# Swaps in a nanobody directed at a FeoA family protein

The target is a FeoA family protein from Desulfurococcus: METTLDSAPPGSRVRISSILHHGGWVHRLYQLGVFPGVIVEVVHNEGRGPVVIRVNGSEVVLGKGLARRIVVEQLREETG

The starting nanobody, numbered sequentially and not by an antibody scheme, is: EVQLVESGGGLVQAGGSLRLSCVASGIISDDDLMAWYRQPPGNERDWVATIYQTQIVYADSVKGRFTVSRDNAKNTLYLQMNSLEPEDTATYYCWDGDRNIWGQGTLVTVSS

Predicted starting complex, target first:
């Protein structure tokens, strides 16, 4: 099921499905390893502040505006 | 102004193969993130595959059947589709992530 990264539960793993934004921030995300197809872990998401994800062993802080433009898919193999 | 033009779509029977091409009007390189998406009739656009530098990632539904390649000398991105199924029927789009541009799409119809 697809949603946006700003709505992804903390502690969950998601796959980046698409990015609905362009410009310099998008290229910077690619260089950090955040692009369609990549699996990331949602480390922090309280719904009103920045979203923190872990990718390639590093934490990346994303503003909520950018996070809501990143479409993600919840991984089905996860068990609750 | 860079444009992307997809081609190679058509009607194919289940089990068949097609190769899609996406020709860019500008120079592309390994530092350009490129992707294929598809939009099944009456549905939203779904991610298919991404290529960035040496990394290629595929959606689970196409893994093992589809292969992406890039020919930078020809400014062309390819999608080789094998073992096609009726569920692969969609308009396929090429996307340049750095420029946020899409091609016009090429229709693939897989009949049973």
């Amino acid at each position: 099921m697809e949603t946006t990264l700003d709505s992804a539960p903390p502690g969950s793993r998601v796959r980046i499905s698409s990015i609905l934004h362009h410009g310099g921030w998008v290229h910077r995300l690619y260089q950090l390893g955040v692009f369609p197809g990549v699996i990331v872990e949602v480390v922090h998401n309280e719904g009103r502040g920045p979203v923190v994800i872990r990718v390639n062993g590093s934490e990346v802080v994303l503003g909520k505006g950018l996070a809501r433009r990143i479409v993600v898919e919840q991984l089905r193999e996860e068990t609750g | 102004e860079v444009q992307l033009v997809e081609s190679g779509g058509g009607l194919v029977q289940a089990g068949g193969s097609l190769r899609l091409s996406c020709v860019a009007s500008g120079i592309i390189s390994d530092d350009d993130l490129m992707a294929w998406y598809r939009q099944p009739p009456g549905n939203e656009r779904d991610w298919v595959a991404t290529i960035y530098q040496t990394q290629i990632v595929y959606a689970d539904s196409v893994k093992g059947r589809f292969t992406v390649s890039r020919d930078n000398a020809k400014n062309t991105l390819y999608l080789q589709m094998n073992s096609l199924e009726p569920e692969d029927t969609a308009t396929y789009y090429c996307w340049d992530g750095d420029r946020n541009i899409w091609g016009q799409g090429t229709l693939v119809t897989v009949s049973s």

All structures and binding changes described here are computational predictions, not experimental observations.

## The CDR loops around target Tyr30 and Phe35

Design 1, p.Tyr52Trp + p.Gly97Ser, is predicted to weaken binding relative to the parent, meaning the best design so far. In the parent, binder Tyr52 in CDR2 packs against target Tyr30 and Phe35, and the backbone of Gly97 in CDR3 hydrogen-bonds to target Tyr30. The variant has no reliable binding pose. Both swaps add bulk near the same target ring, so crowding is plausible, but their effects cannot be separated.

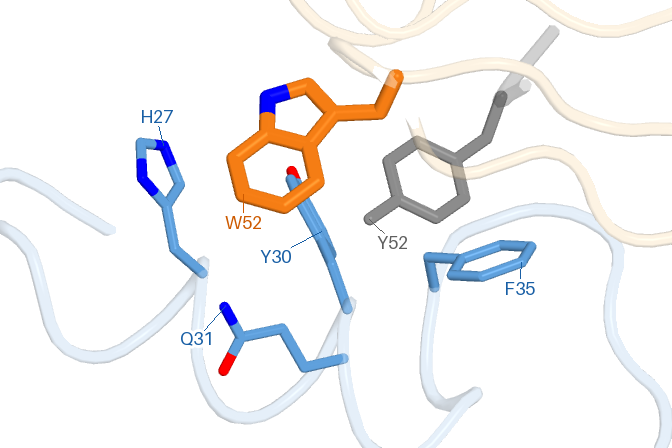
The p.Tyr52Trp swap is shown with target His27, Tyr30, Gln31 and Phe35, with the old side chain in gray, the new one in orange and target residues in blue. The close-ups each come from a single predicted structure, whose polar contacts are dashed; some don't hold up in repeat predictions, and the text doesn't count them.

With p.Thr50Ile in design 2, predicted affinity is lower. Binder Thr50 in CDR2 rests on target Phe35 and hydrogen-bonds to the backbone of Pro36. Isoleucine keeps the branched shape but is larger and has no hydroxyl, and the variant cannot be placed on the target with confidence. The likely cost is a backbone carbonyl left without its polar partner.

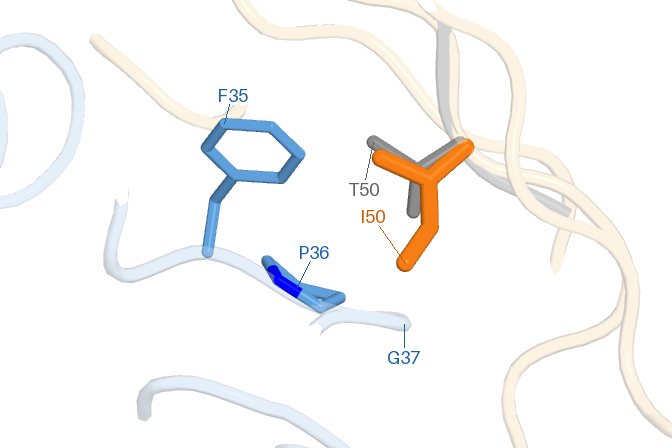
The p.Thr50Ile swap is laid onto the parent's pose beside target Phe35, Pro36 and Gly37.

Design 3 combines p.Leu33Arg + p.Gln55Thr and is expected to reduce affinity. Binder Leu33 in CDR1 lies against target Tyr30, Phe35 and Pro36, whereas Gln55 in CDR2 only grazes Phe35. No dependable pose emerges for the pair. Burying a charged arginine in this largely nonpolar patch seems the likelier problem, although neither swap is tested alone.

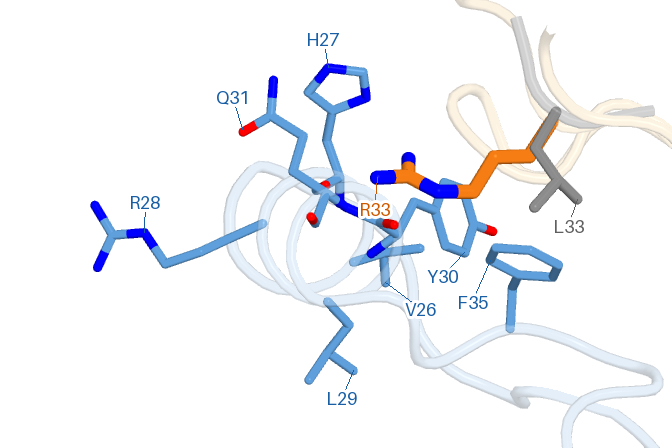
The p.Leu33Arg swap is overlaid on the parent's pose, with the target stretch from Val26 to Gln31 and Phe35.

## CDR3 and its neighbors on the binding face

The single swap in design 4, p.Gly97Asp, is predicted to weaken binding. Binder Gly97 bonds to target Tyr30 through its backbone, which any residue could do in principle, yet the aspartate variant has no well-defined pose. Glycine may be needed because it lets the loop approach closely or bend in a way that other residues resist.

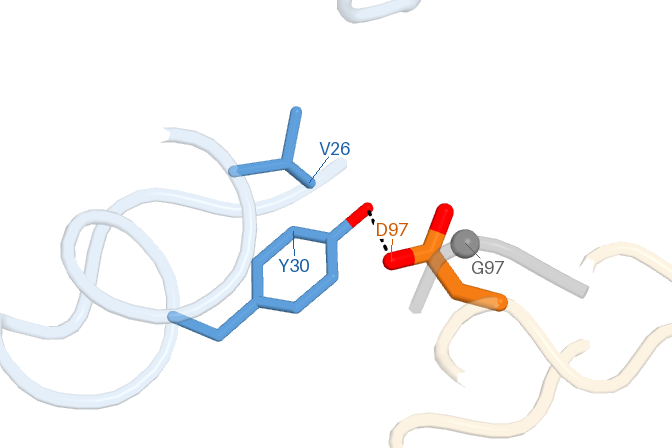
The p.Gly97Asp swap appears with target Val26 and Tyr30.

Design 5 carries p.Gly97Tyr, and its predicted affinity is lower than the parent's. An aromatic ring might in principle stack on target Tyr30, but the glycine's backbone hydrogen bond gives way to an uncertain docking arrangement. Since a neutral ring and a small acid both fare poorly, space or loop shape is a better explanation than charge.

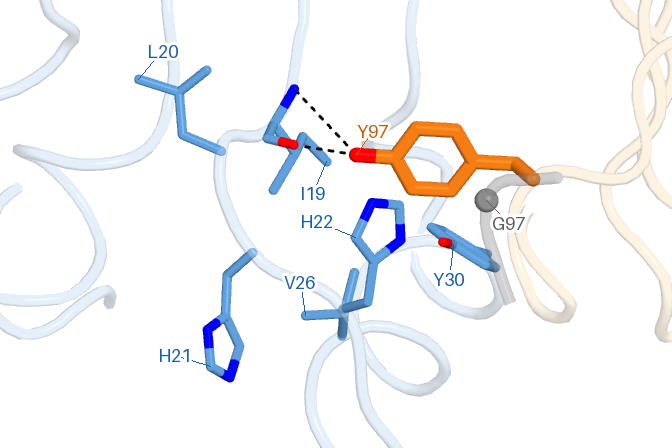
The p.Gly97Tyr swap is drawn among target Ile19, Leu20, His21, His22, Val26 and Tyr30.

In design 6, p.Leu33Asn is expected to reduce affinity. Asparagine is close to leucine in size and branching, but it presents a polar amide to target Tyr30, Phe35 and Pro36. The binder no longer settles into a clear pose. This suggests that the patch needs a hydrophobic partner, since an amide buried there would give up its bonds to water for little in return.

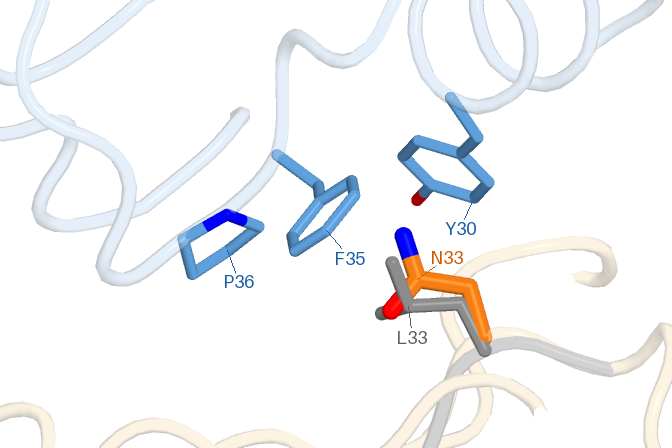
The p.Leu33Asn swap is placed on the parent's pose next to target Tyr30, Phe35 and Pro36.

Design 7, p.Thr50Ile + p.Asp98Tyr, is predicted to weaken binding. Binder Asp98 in CDR3 hydrogen-bonds to target His27 and leans on Tyr30. The swaps remove its carboxylate together with the Thr50 hydroxyl, and the resulting placement is unreliable. Because p.Thr50Ile is already unfavorable alone, the outcome says little about tyrosine at position 98.

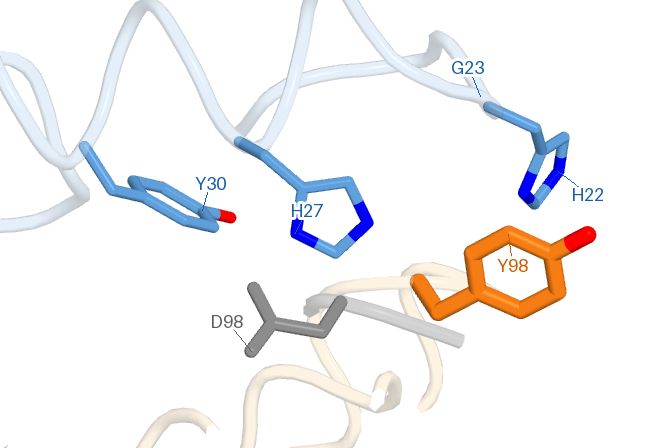
The p.Asp98Tyr swap is shown near target His22, Gly23, His27 and Tyr30.

Predicted affinity is lower for design 8, which carries p.Gly97Ile. Isoleucine branches right beside the main chain and restricts the conformations open to it. With no trustworthy pose, the backbone bond to target Tyr30 cannot be confirmed. Acidic, aromatic and aliphatic replacements now agree, which points to the absence of a side chain as the useful property here.

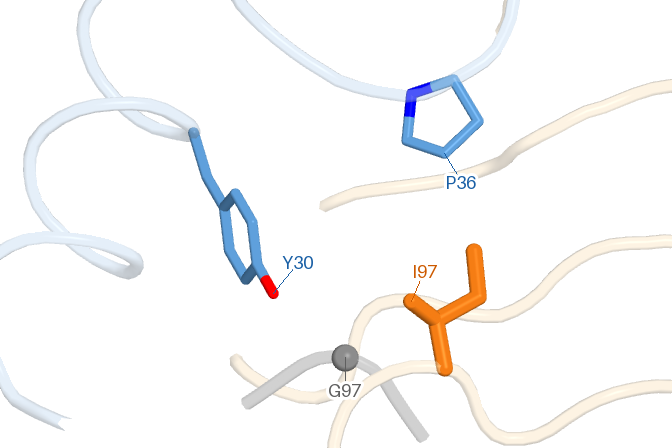
The p.Gly97Ile swap appears with target Tyr30 and Pro36.

## CDR1 and CDR2 along target Phe35, Pro36 and Gly37

Design 9 joins p.Leu33Trp + p.Thr50Ile and is expected to reduce affinity. Both binder positions contact target Phe35 and Pro36 in the parent, both become bulkier, and the modelled complex is poorly defined. Tryptophan may overfill the space, but the isoleucine could account for the result by itself.

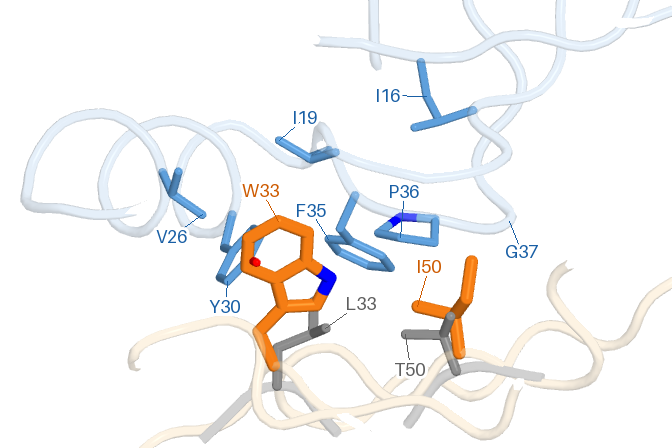
The p.Leu33Trp + p.Thr50Ile swaps are laid onto the parent's pose, with target residues including Tyr30, Phe35, Pro36 and Gly37.

Design 10, p.Leu33Val, is predicted to strengthen binding. Binder Val33 still packs against target Tyr30 and Phe35 but does not reach Pro36 as leucine does. Valine preserves the hydrophobic character that asparagine lacks, and its smaller size may let the surfaces fit more easily, though no new contact explains the gain. This design becomes the parent.

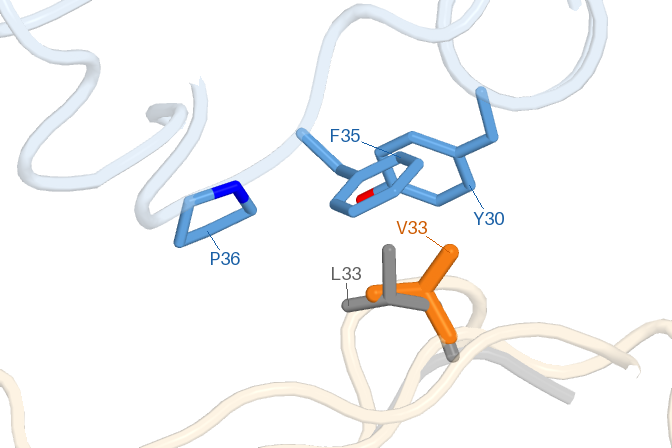
The p.Leu33Val swap is drawn against target Tyr30, Phe35 and Pro36.

With p.Val57Leu, design 11 has much lower predicted affinity. Binder Val57 in CDR2 sits against target Gly37, which has no side chain, so it packs directly onto the target's backbone. The leucine variant yields no credible pose. Even this modest lengthening may hold the two surfaces apart.

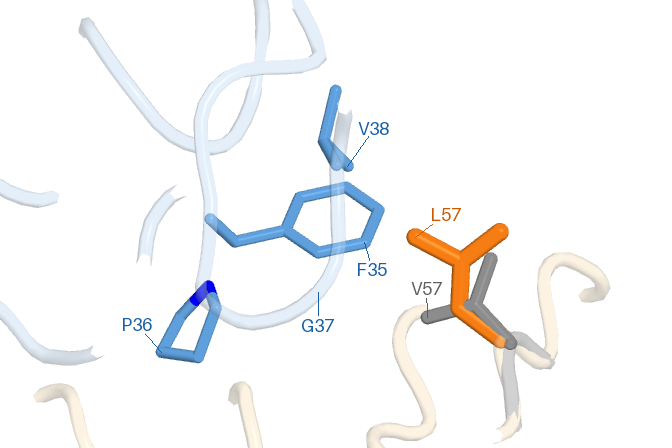
The p.Val57Leu swap is superimposed on the parent's pose beside target Phe35, Pro36, Gly37 and Val38.

Design 12, p.Asp32Asn + p.Val33Leu, is expected to enhance affinity. The restored Leu33 packs on target Tyr30 and Phe35 just as valine does, and binder Tyr52 gains a contact with target His27. Position 32 in CDR1 makes no lasting contact with the target as either aspartate or asparagine.

This design differs from the starting nanobody only by p.Asp32Asn, so its advantage over the start belongs to that swap. The effect is presumably indirect: removing a charge from a run of aspartates may change how CDR1 sits. Whether leucine or valine is preferable beside Asn32 remains untested. Both swaps are carried forward.

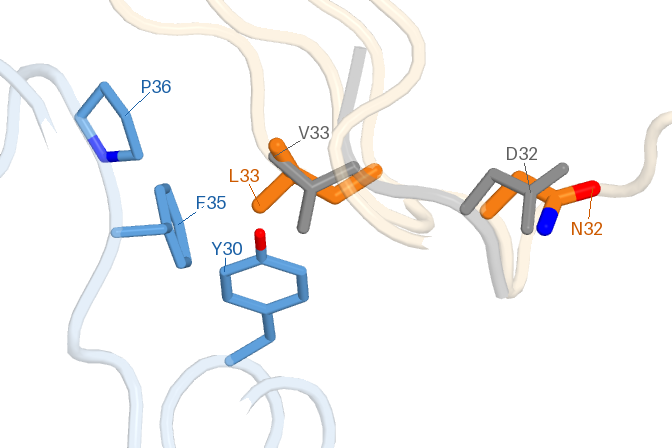
The p.Asp32Asn + p.Val33Leu swaps are shown with target Tyr30, Phe35 and Pro36.

## The center and rim of the interface

Design 13 pairs p.Thr50Phe + p.Tyr52Trp and is predicted to weaken binding sharply. In the current parent, binder Tyr52 is nestled among target His27, Tyr30, Gln31 and Phe35, while Thr50 bonds to the Pro36 backbone. The swaps remove the threonine hydroxyl and enlarge both side chains, leaving no convincing bound arrangement. Crowding and the lost hydrogen bond are both plausible causes, and neither swap can be singled out.

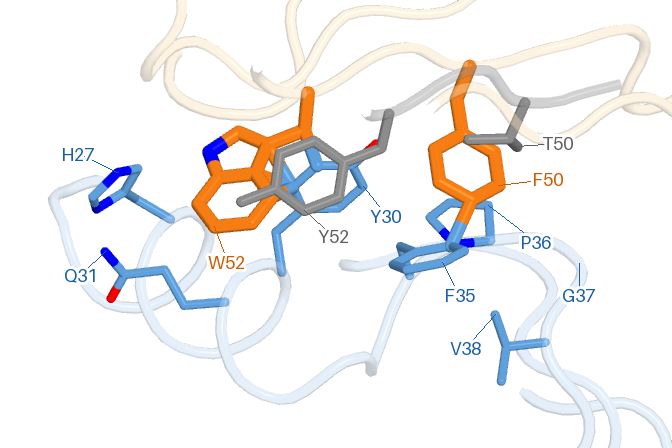
The p.Thr50Phe + p.Tyr52Trp swaps are drawn with target residues including His27, Tyr30, Gln31, Phe35 and Pro36.

Predicted affinity is higher in design 14, which carries p.Tyr52Phe. Binder Phe52 keeps the tyrosine's packing against target His27, Tyr30, Gln31 and Phe35, so the contacts alone do not explain the gain. The tyrosine hydroxyl has no evident hydrogen-bond partner on the target, and deleting it may avoid burying an unsatisfied polar group while preserving a ring of suitable size. Phe52 is retained in the new parent.

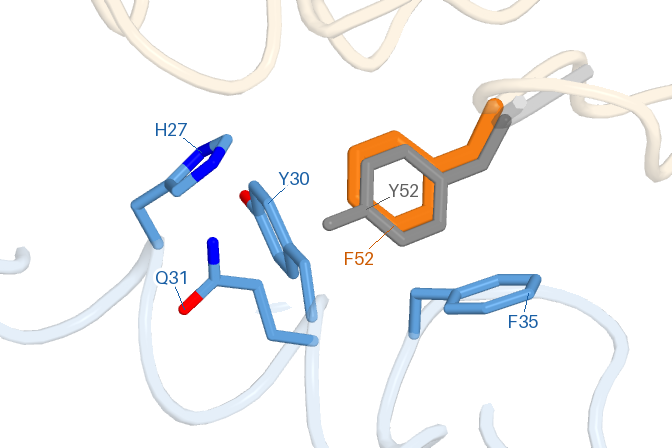
The p.Tyr52Phe swap is shown among target His27, Tyr30, Gln31 and Phe35.

Design 15, p.Ser29Thr + p.Ile56Thr, leaves predicted affinity essentially unchanged. Neither binder position 29 in CDR1 nor position 56 in CDR2 touches the target consistently, before or after the swaps. A neutral result fits side chains that lie outside the contact surface, and the parent is kept.

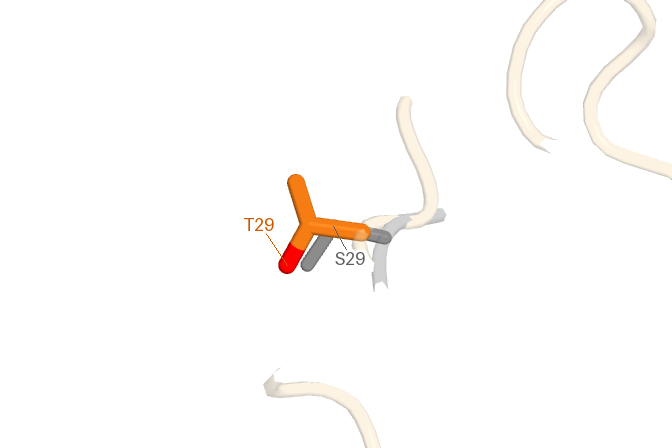
The p.Ser29Thr swap is shown with no target residue near enough to be drawn.

In design 16, p.Val57Arg is expected to reduce affinity greatly. A long, charged side chain replaces the compact valine on target Gly37, and the binder's position becomes uncertain. Repulsion from nearby target Arg15 could contribute, but uncharged leucine also causes a large predicted loss, so excess length is the simpler shared explanation.

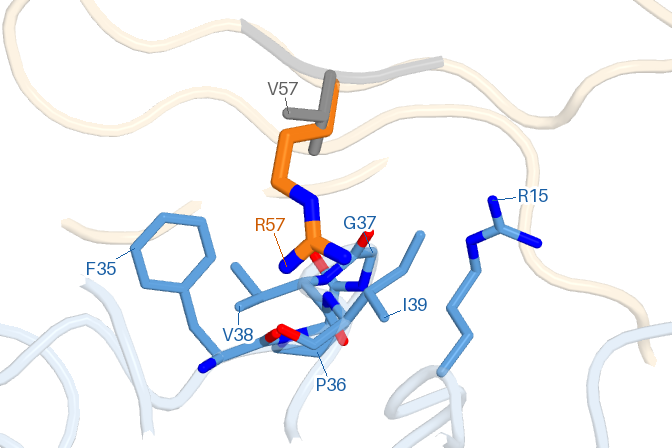
The p.Val57Arg swap is laid onto the parent's pose near target Arg15 and the stretch from Phe35 to Ile39.

Design 17 applies p.Gly97Ile to the current parent, and predicted affinity is far lower. The backbone of binder Gly97 now hydrogen-bonds to target His22 as well as Tyr30, whereas the isoleucine variant again lacks a dependable pose. The changes in CDR1 and CDR2 do not appear to make room for a side chain at this point in CDR3.

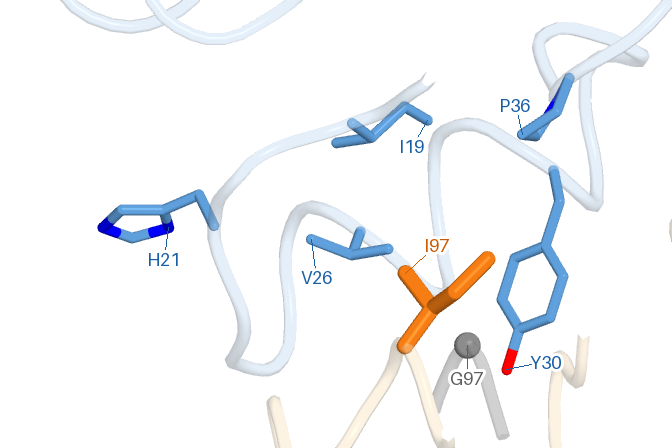
The p.Gly97Ile swap appears with target Ile19, His21, Val26, Tyr30 and Pro36.

## The interface as a whole

The best design overall is design 14, with the sequence: EVQLVESGGGLVQAGGSLRLSCVASGIISDDNLMAWYRQPPGNERDWVATIFQTQIVYADSVKGRFTVSRDNAKNTLYLQMNSLEPEDTATYYCWDGDRNIWGQGTLVTVSS

It differs from the start by p.Asp32Asn + p.Tyr52Phe. Its predicted affinity is much higher than that of the starting nanobody, although the modelled interface carries only moderate confidence.

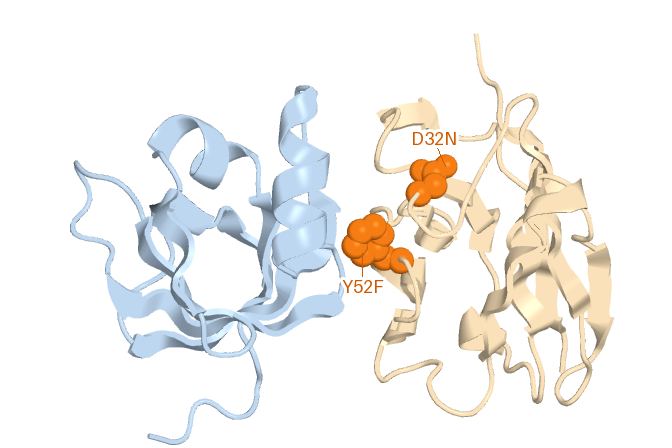
The final complex is shown with the target in pale blue, the binder in pale orange and the side chains that differ from the start as orange spheres.

The predictions favor close-fitting, nonpolar side chains against target Tyr30 and Phe35. Binder position 33 suits an aliphatic residue, either leucine or valine, and position 52 favors phenylalanine over tyrosine. Position 57 is best left as a compact valine against target Gly37. Just outside the contact surface, asparagine is preferred to aspartate at position 32.

Hydrogen bonds involving backbone atoms appear to anchor this packing. The predictions favor threonine at binder position 50, where it bonds to the target Pro36 backbone, and glycine at 97, whose own backbone bonds to target His22 and Tyr30. Binder Asp31 and Asp98 also bond to target His27, framework Tyr37 bonds to the Ser17 backbone, and Trp47 and Trp95 pack on Pro36, but no design isolates their contributions.

The predictions disfavor a polar residue at binder position 33, a longer side chain at 57, a larger hydrophobe in place of Thr50, and every replacement tried for Gly97. Tryptophan at 33 or 52 appears only in unfavorable pairs, so the case against it is less certain. On this evidence, the target favors small adjustments of polarity that preserve the existing fit over added bulk.